# Editing a minibinder against the protease Prp

The target is the ribosomal processing cysteine protease Prp from Clostridia.

Target sequence: MTSVTFFTKSGNLSGFEITGHSGFAGSGNDILCAALSAMTSLVATVMESSGVRHTFETDENIPKALLLTKDTTRITENLLSGLYREVLELAKEYPKHIRVEKREYHKGVN

Starting binder: FLFFFAGGASREEVERLMERFPSFYERVMALIEEDDDDPRVADAARSVYERAINGFRAPLEEIDRQ

Modelled complex:
Amino acid sequence: MTSVTFFTKSGNLSGFEITGHSGFAGSGNDILCAALSAMTSLVATVMESSGVRHTFETDENIPKALLLTKDTTRITENLLSGLYREVLELAKEYPKHIRVEKREYHKGVN
Amino acid sequence: FLFFFAGGASREEVERLMERFPSFYERVMALIEEDDDDPRVADAARSVYERAINGFRAPLEEIDRQ
Repeated sequence: MTSVTFFTKSGNLSGFEITGHSGFAGSGNDILCAALSAMTSLVATVMESSGVRHTFETDENIPKALLLTKDTTRITENLLSGLYREVLELAKEYPKHIRVEKREYHKGVN
Repeated sequence: FLFFFAGGASREEVERLMERFPSFYERVMALIEEDDDDPRVADAARSVYERAINGFRAPLEEIDRQ
């Protein structure tokens, strides 16, 4: 099971976290991990190259990928909204493998 | 970044993924164009896309050469 959490600040998408991906257990999880990795890497690359203030953290042991923007701009909101829609569609197609939620980000709480 | 091998995936599963990712990429390229249309940003996005697509396509092409 892969969990994808999208974060909001003041109602605007501001980041995401992907966790729990032990996708080497089955072929379905392999393609879902690849799809998530490709799309999130594309988003992170655009943010980096366009100079958007953000952080991007990974941990292979959890495993986890976490992206948080410092500022909300037209491109960050549209990139994150596009990613959110794609992940929602993946979760509809693979409900046993992907769980999606959206929640307000609170510093120091999670 | 989080690039994973598509190892262990069936041909059908890889083909489905290859249909979804190009659509997302086209939307990202449109956002770059509308925002600042910086060629360095576009080049970086295209490079990531090409690497990902080739990682998905190479196993299928090897199978087809059988």

All structures and outcomes here come from computation, and none has been measured in an experiment.

## The two helices and the target's hydrophobic face

What happens when Leu31, in the binder's first helix, changes to Ile? The design scores level with the running best, so the starting sequence stays. Ile keeps Leu's contacts with the target's Asn78 and Leu79 and adds Ile75. Either hydrophobic shape seems to suit this spot.

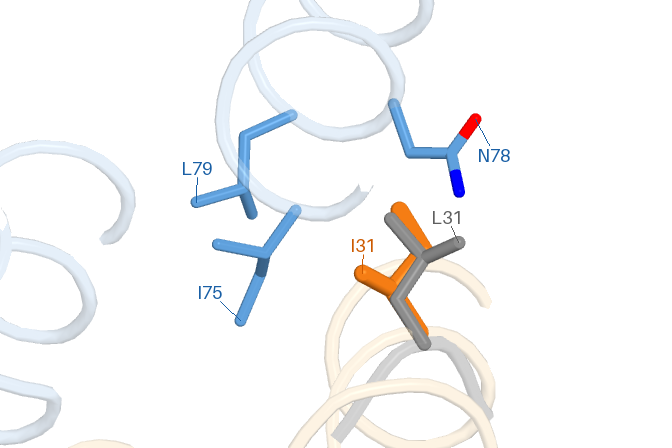
Leu31 to Ile beside the target's Ile75, Asn78 and Leu79, with the old side chain gray, the new one orange and target residues blue. In every panel, a dashed line is a polar contact in that particular model; only those that persist from model to model count as bonds in the text.

How about Ala45 to Ser, in the second helix? This scores far below the running best and is dropped. Both residues only graze the target's Leu42, Thr45 and Val46, so the contacts don't explain the fall. A hydroxyl may be costly in such greasy surroundings, and Ser also favors a helix less than Ala does.

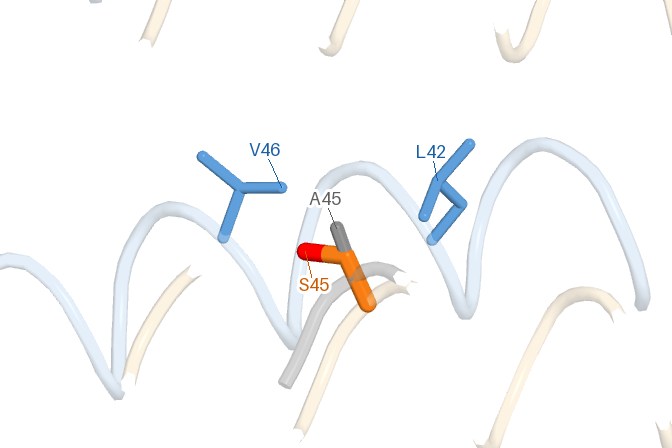
Ala45 to Ser, with the target's Leu42 and Val46.

Does Pro59 to Val, further along that helix, matter? It scores above the running best and is carried forward. Neither residue holds a lasting target contact here, though the binder's Leu17 gains the target's Leu32 and its Phe56 shifts from Ala34 to Ala35. Removing proline restores a backbone NH, which may let the helix settle better.

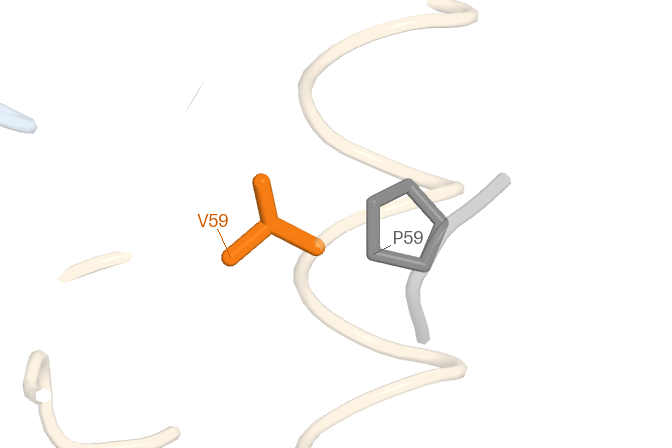
Pro59 to Val, with no target residue near enough to draw.

And Ala44 to Gly, also in the second helix? The result falls below the running best, and Ala stays. Ala brushes the target's Thr45 and Ser49, while Gly brushes only Thr45. Losing the methyl group probably costs a little packing and loosens the helix.

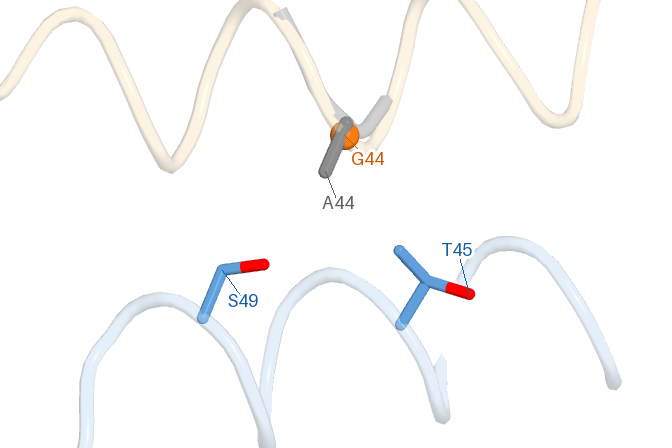
Ala44 to Gly, with the target's Thr45 and Ser49.

What does Val41 to Leu do near the start of that helix? The design ties with the running best, which keeps Val. Leu still lies against the target's Ser49 and Ser50 and also reaches Val46. There appears to be room for a slightly longer aliphatic chain, but no reward.

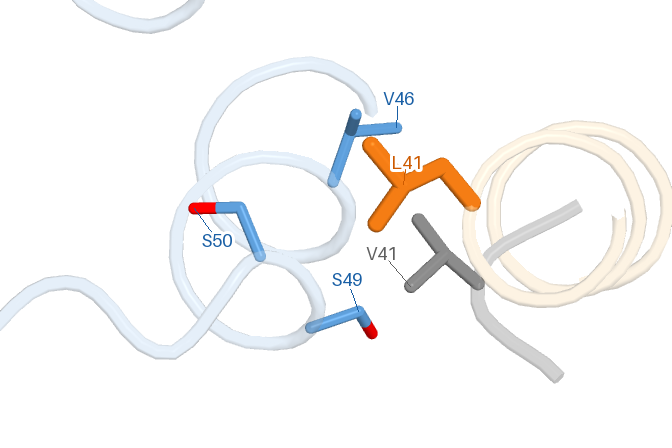
Val41 to Leu, with the target's Val46, Ser49 and Ser50.

Back in the first helix, what comes of Arg27 to Ser? It scores about even with the running best and is not adopted. Arg forms a salt bridge with the target's Glu86 but also sits near the like-charged Arg85. Ser gives up both, so the lost attraction and lost repulsion may cancel.

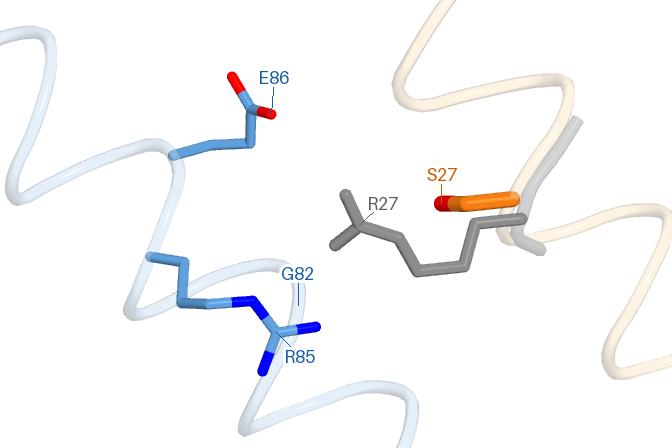
Arg27 to Ser, with the target's Gly82, Arg85 and Glu86.

How does its neighbor respond to Val28 to Phe? This design lands far below the running best and is discarded. Val nestles against the target's Leu42 and Leu79, and Phe adds Val43 and Val46. However, the binder's Phe24 loses Val43 and Gly82, and its Tyr25 loses Leu42. The ring seems to crowd its neighbors out of an already filled patch.

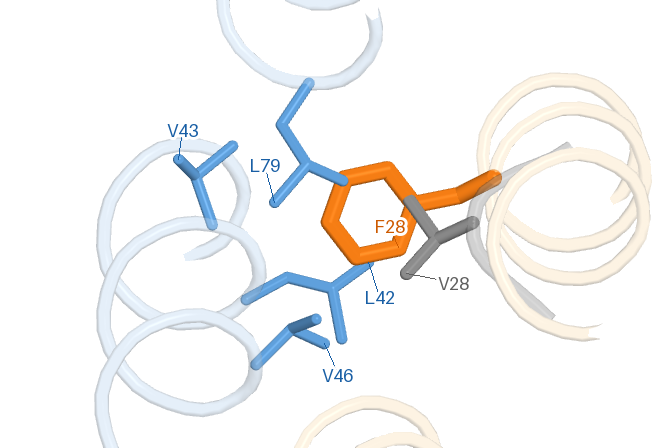
Val28 to Phe, with the target's Leu42, Val43, Val46 and Leu79.

What about Val41 to Phe? It scores far below the running best, so Val remains. Phe meets the target's Ser49 and Ser50 just as Val does, while the binder's Asp35 loses Ile75. These changes hardly account for the drop, but since Leu is tolerated, the rigid ring may be too bulky.

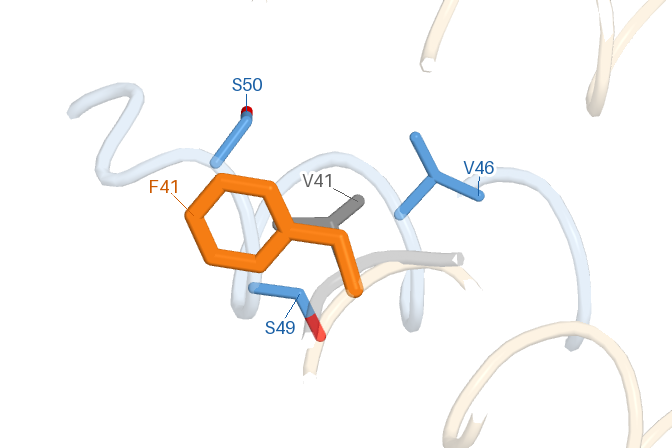
Val41 to Phe, with the target's Val46, Ser49 and Ser50.

## The N-terminal loop and the rim

What follows from Phe4 to Tyr in the binder's opening loop? The score matches the running best, and Phe is retained. Although Phe4 touches the target's His21 and Cys33 in the starting design, neither ring has a persistent contact at this stage. The added hydroxyl apparently finds no partner.

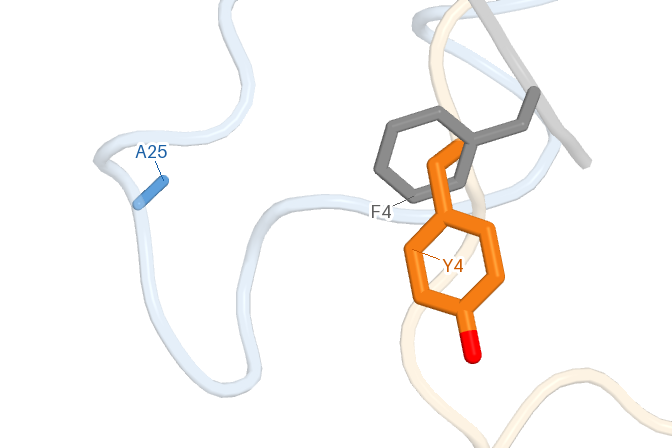
Phe4 to Tyr, with the target's Ala25.

How does Asp35 to Asn fare at the end of the first helix? It scores below the running best and is set aside. Both residues rest on the target's Ile75, but the neighboring binder residue Glu34 loses its salt bridge to Arg74. Other designs lose that bridge harmlessly, so the likelier cause is the removal of Asp's own negative charge near Arg74.

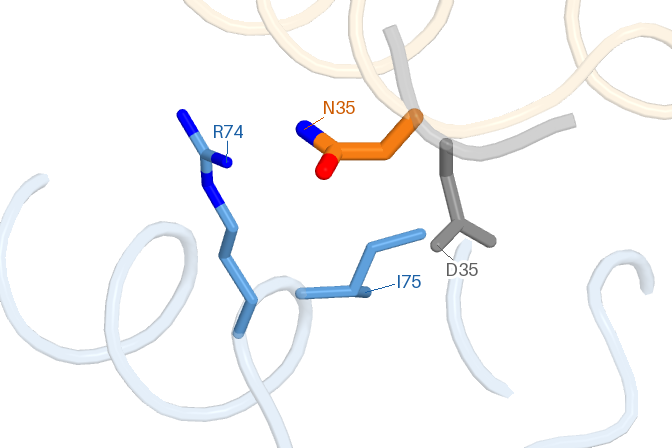
Asp35 to Asn, with the target's Arg74 and Ile75.

Does Ala9 to Ser, in the opening loop, change anything? The design is on a par with the running best, and Ala stays. Ser keeps the contact with the target's Ile31 and adds a hydrogen bond to its backbone. That bond may merely replace one with water.

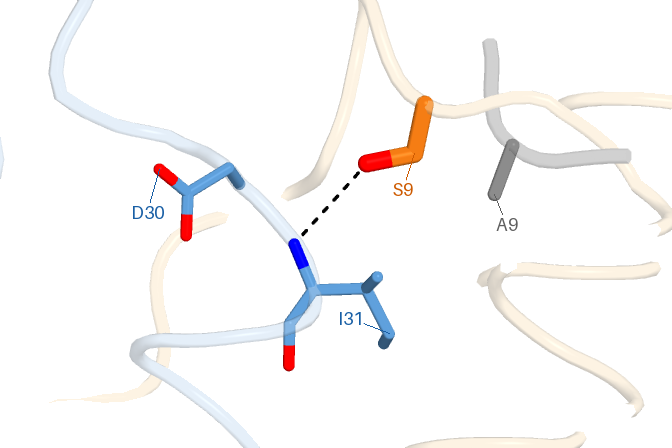
Ala9 to Ser, with the target's Asp30 and Ile31.

What of Leu2 to Met in the same loop? This scores above the running best and takes its place. Leu skims the target's Ser37, Met skims Ala34, and the binder's Ala9 loses Ile31. Such light contacts leave the gain unexplained, though flexible Met may fit the surface more easily.

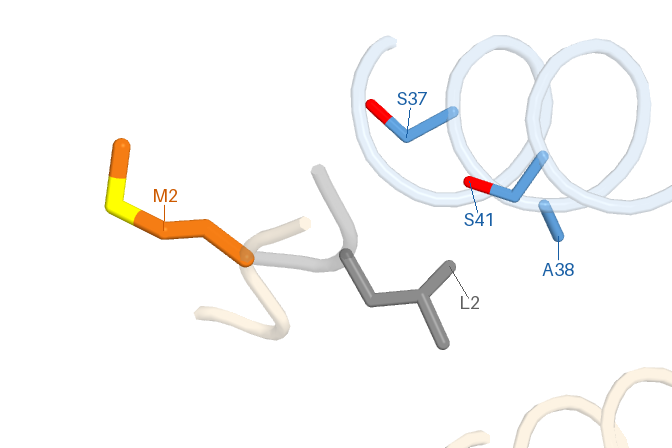
Leu2 to Met, with the target's Ser37, Ala38 and Ser41.

Where does Glu13 to Met, early in the first helix, lead? It comes in above the running best and is kept alongside Val59 and Met2. Glu only just reaches the target's Tyr94, whereas Met lies against Ile31, Leu32 and Tyr94. The binder's Val14 and Leu17 give up Ile31 and Tyr94 respectively, but this hydrophobic patch plausibly prefers Met to a carboxylate.

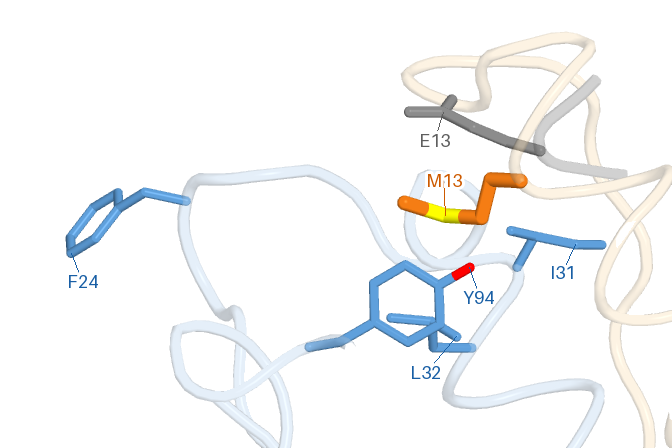
Glu13 to Met, with the target's Phe24, Ile31, Leu32 and Tyr94.

Is there an effect from Glu61 to Asp, late in the second helix? The score is essentially that of the running best, which keeps Glu. Neither residue engages the target, and the charge is unchanged.

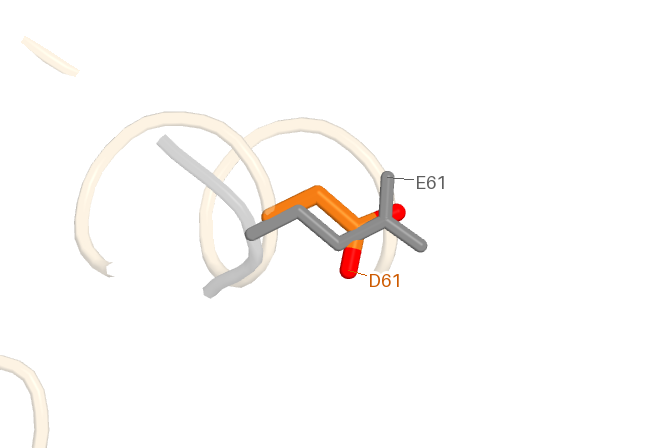
Glu61 to Asp, with no target residue within drawing range.

What about Asp36 to Val, in the loop between the helices? It scores level with the running best and is not taken up. Asp has no stable target contact, while Val meets Ser50 and Ile75. The binder's Asp35 also gains a salt bridge to Arg74 and a hydrogen bond to Asn78, yet these additions at the rim bring no net benefit.

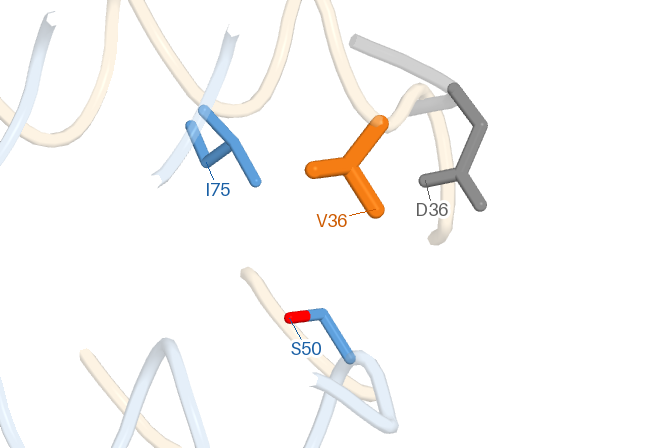
Asp36 to Val, with the target's Ser50 and Ile75.

## The hydrophobic contacts along the helices

How does Leu17 to Phe play out in the first helix? The design draws even with the running best, and Leu remains. Leu covers the target's Ile31, Leu32 and Ala35, while Phe covers Ala35, Ala38 and Met39. The binder's Met2 loses Ser37 and Ala38, so this looks like a trade of one patch for another.

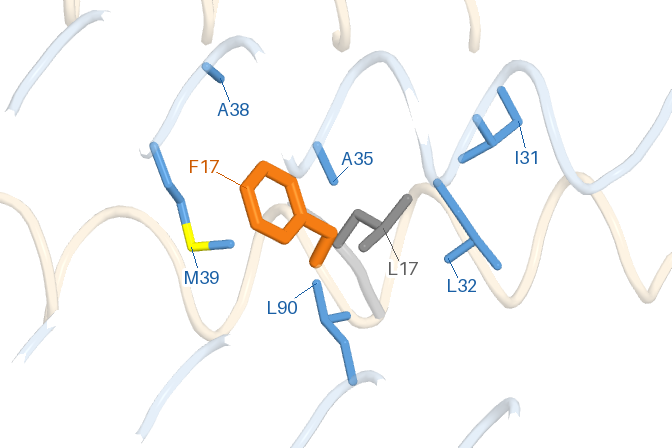
Leu17 to Phe, with the target's Ile31, Leu32, Ala35, Ala38, Met39 and Leu90.

And Phe24 to Tyr, midway along that helix? It scores much the same as the running best, so Phe stays. Tyr keeps the target's Met39, Leu42, Leu83 and Glu86, loses Val43, and forms a hydrogen bond to the backbone of Met39. The binder's Val28 also loses Leu79, and the new bond may just offset the lost packing.

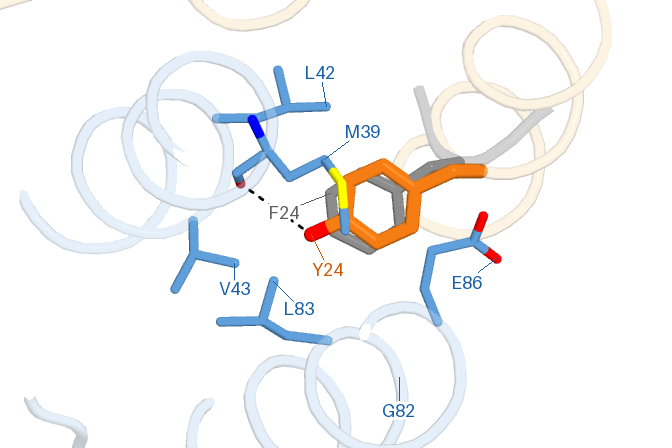
Phe24 to Tyr, with the target's Met39, Leu42, Val43, Gly82, Leu83 and Glu86.

What does Leu31 to Ile do now that Met2, Met13 and Val59 are present? Once more it ties with the running best and is left out. Ile again adds the target's Ile75 to Asn78 and Leu79, suggesting that the distant edits leave this site's preferences unchanged.

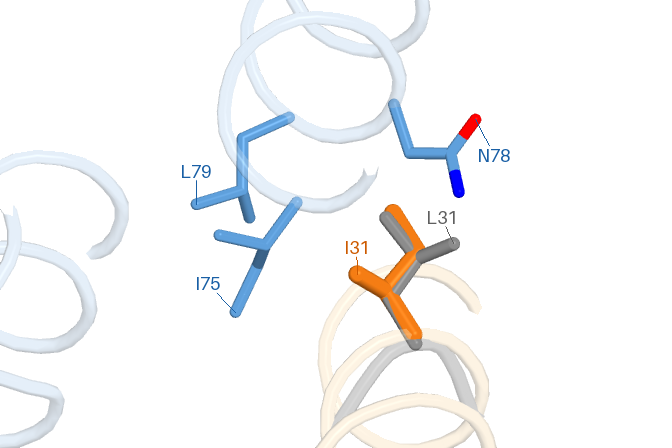
Leu31 to Ile in the updated binder, with the target's Ile75, Asn78 and Leu79.

What happens with Phe56 to Ile in the second helix? The design scores below the running best, and Phe is kept. Its ring rests against the target's Ile31 and Ala35, while Ile maintains no target contact. The shorter side chain probably cannot span the gap.

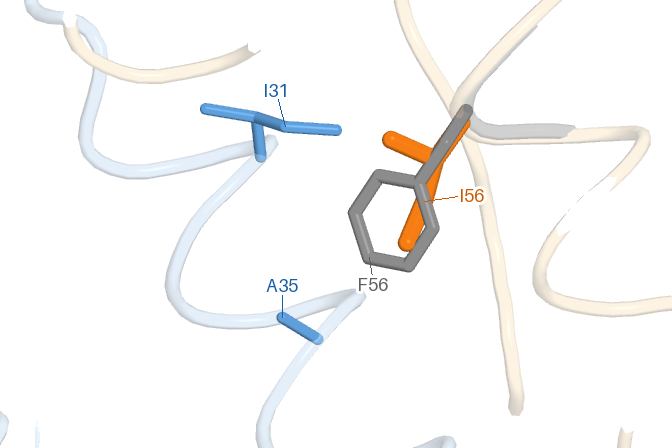
Phe56 to Ile, with the target's Ile31 and Ala35.

## What Prp wants from a binder

The best design overall combines Pro59 to Val, Leu2 to Met and Glu13 to Met. It scores far above the start, with a confidently predicted interface.

Final binder: FMFFFAGGASREMVERLMERFPSFYERVMALIEEDDDDPRVADAARSVYERAINGFRAVLEEIDRQ

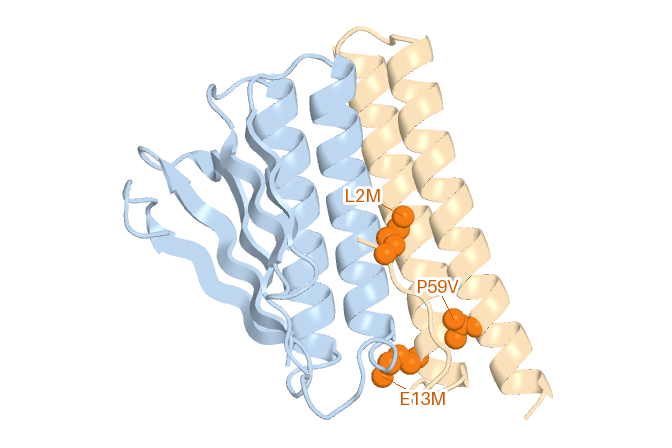
The final complex, with the target pale blue, the binder pale orange and side chains that differ from the start as orange spheres.

The predictions favor a broad hydrophobic face. At its center, the binder's Phe21, Phe24, Tyr25, Val28, Ile32 and Val48 cover the target's helix from Ala38 to Val46, and Phe24, Val28 and Leu31 reach the region of Leu79 and Leu83. Of these, positions 21, 25, 32 and 48 are untested. Position 24 accepts Phe or Tyr, and position 31 Leu or Ile.

Around the target's Ile31, Leu32 and Ala35, the models favor Met at binder position 13, Leu or Phe at 17, the reach of Phe at 56, and Val over Pro at 59. Met is preferred to Leu at position 2. At the rim, Asp35 is worth keeping near the target's Arg74. The binder's Arg16 and Arg20 pair with the acidic patch of Glu86 and Glu93, while Arg27 appears dispensable.

The predictions argue against Phe at binder positions 28 and 41, where modest aliphatic side chains fit, and against replacing Ala44 with Gly or Ala45 with Ser. Extra contacts or hydrogen bonds alone are no assurance of a better design.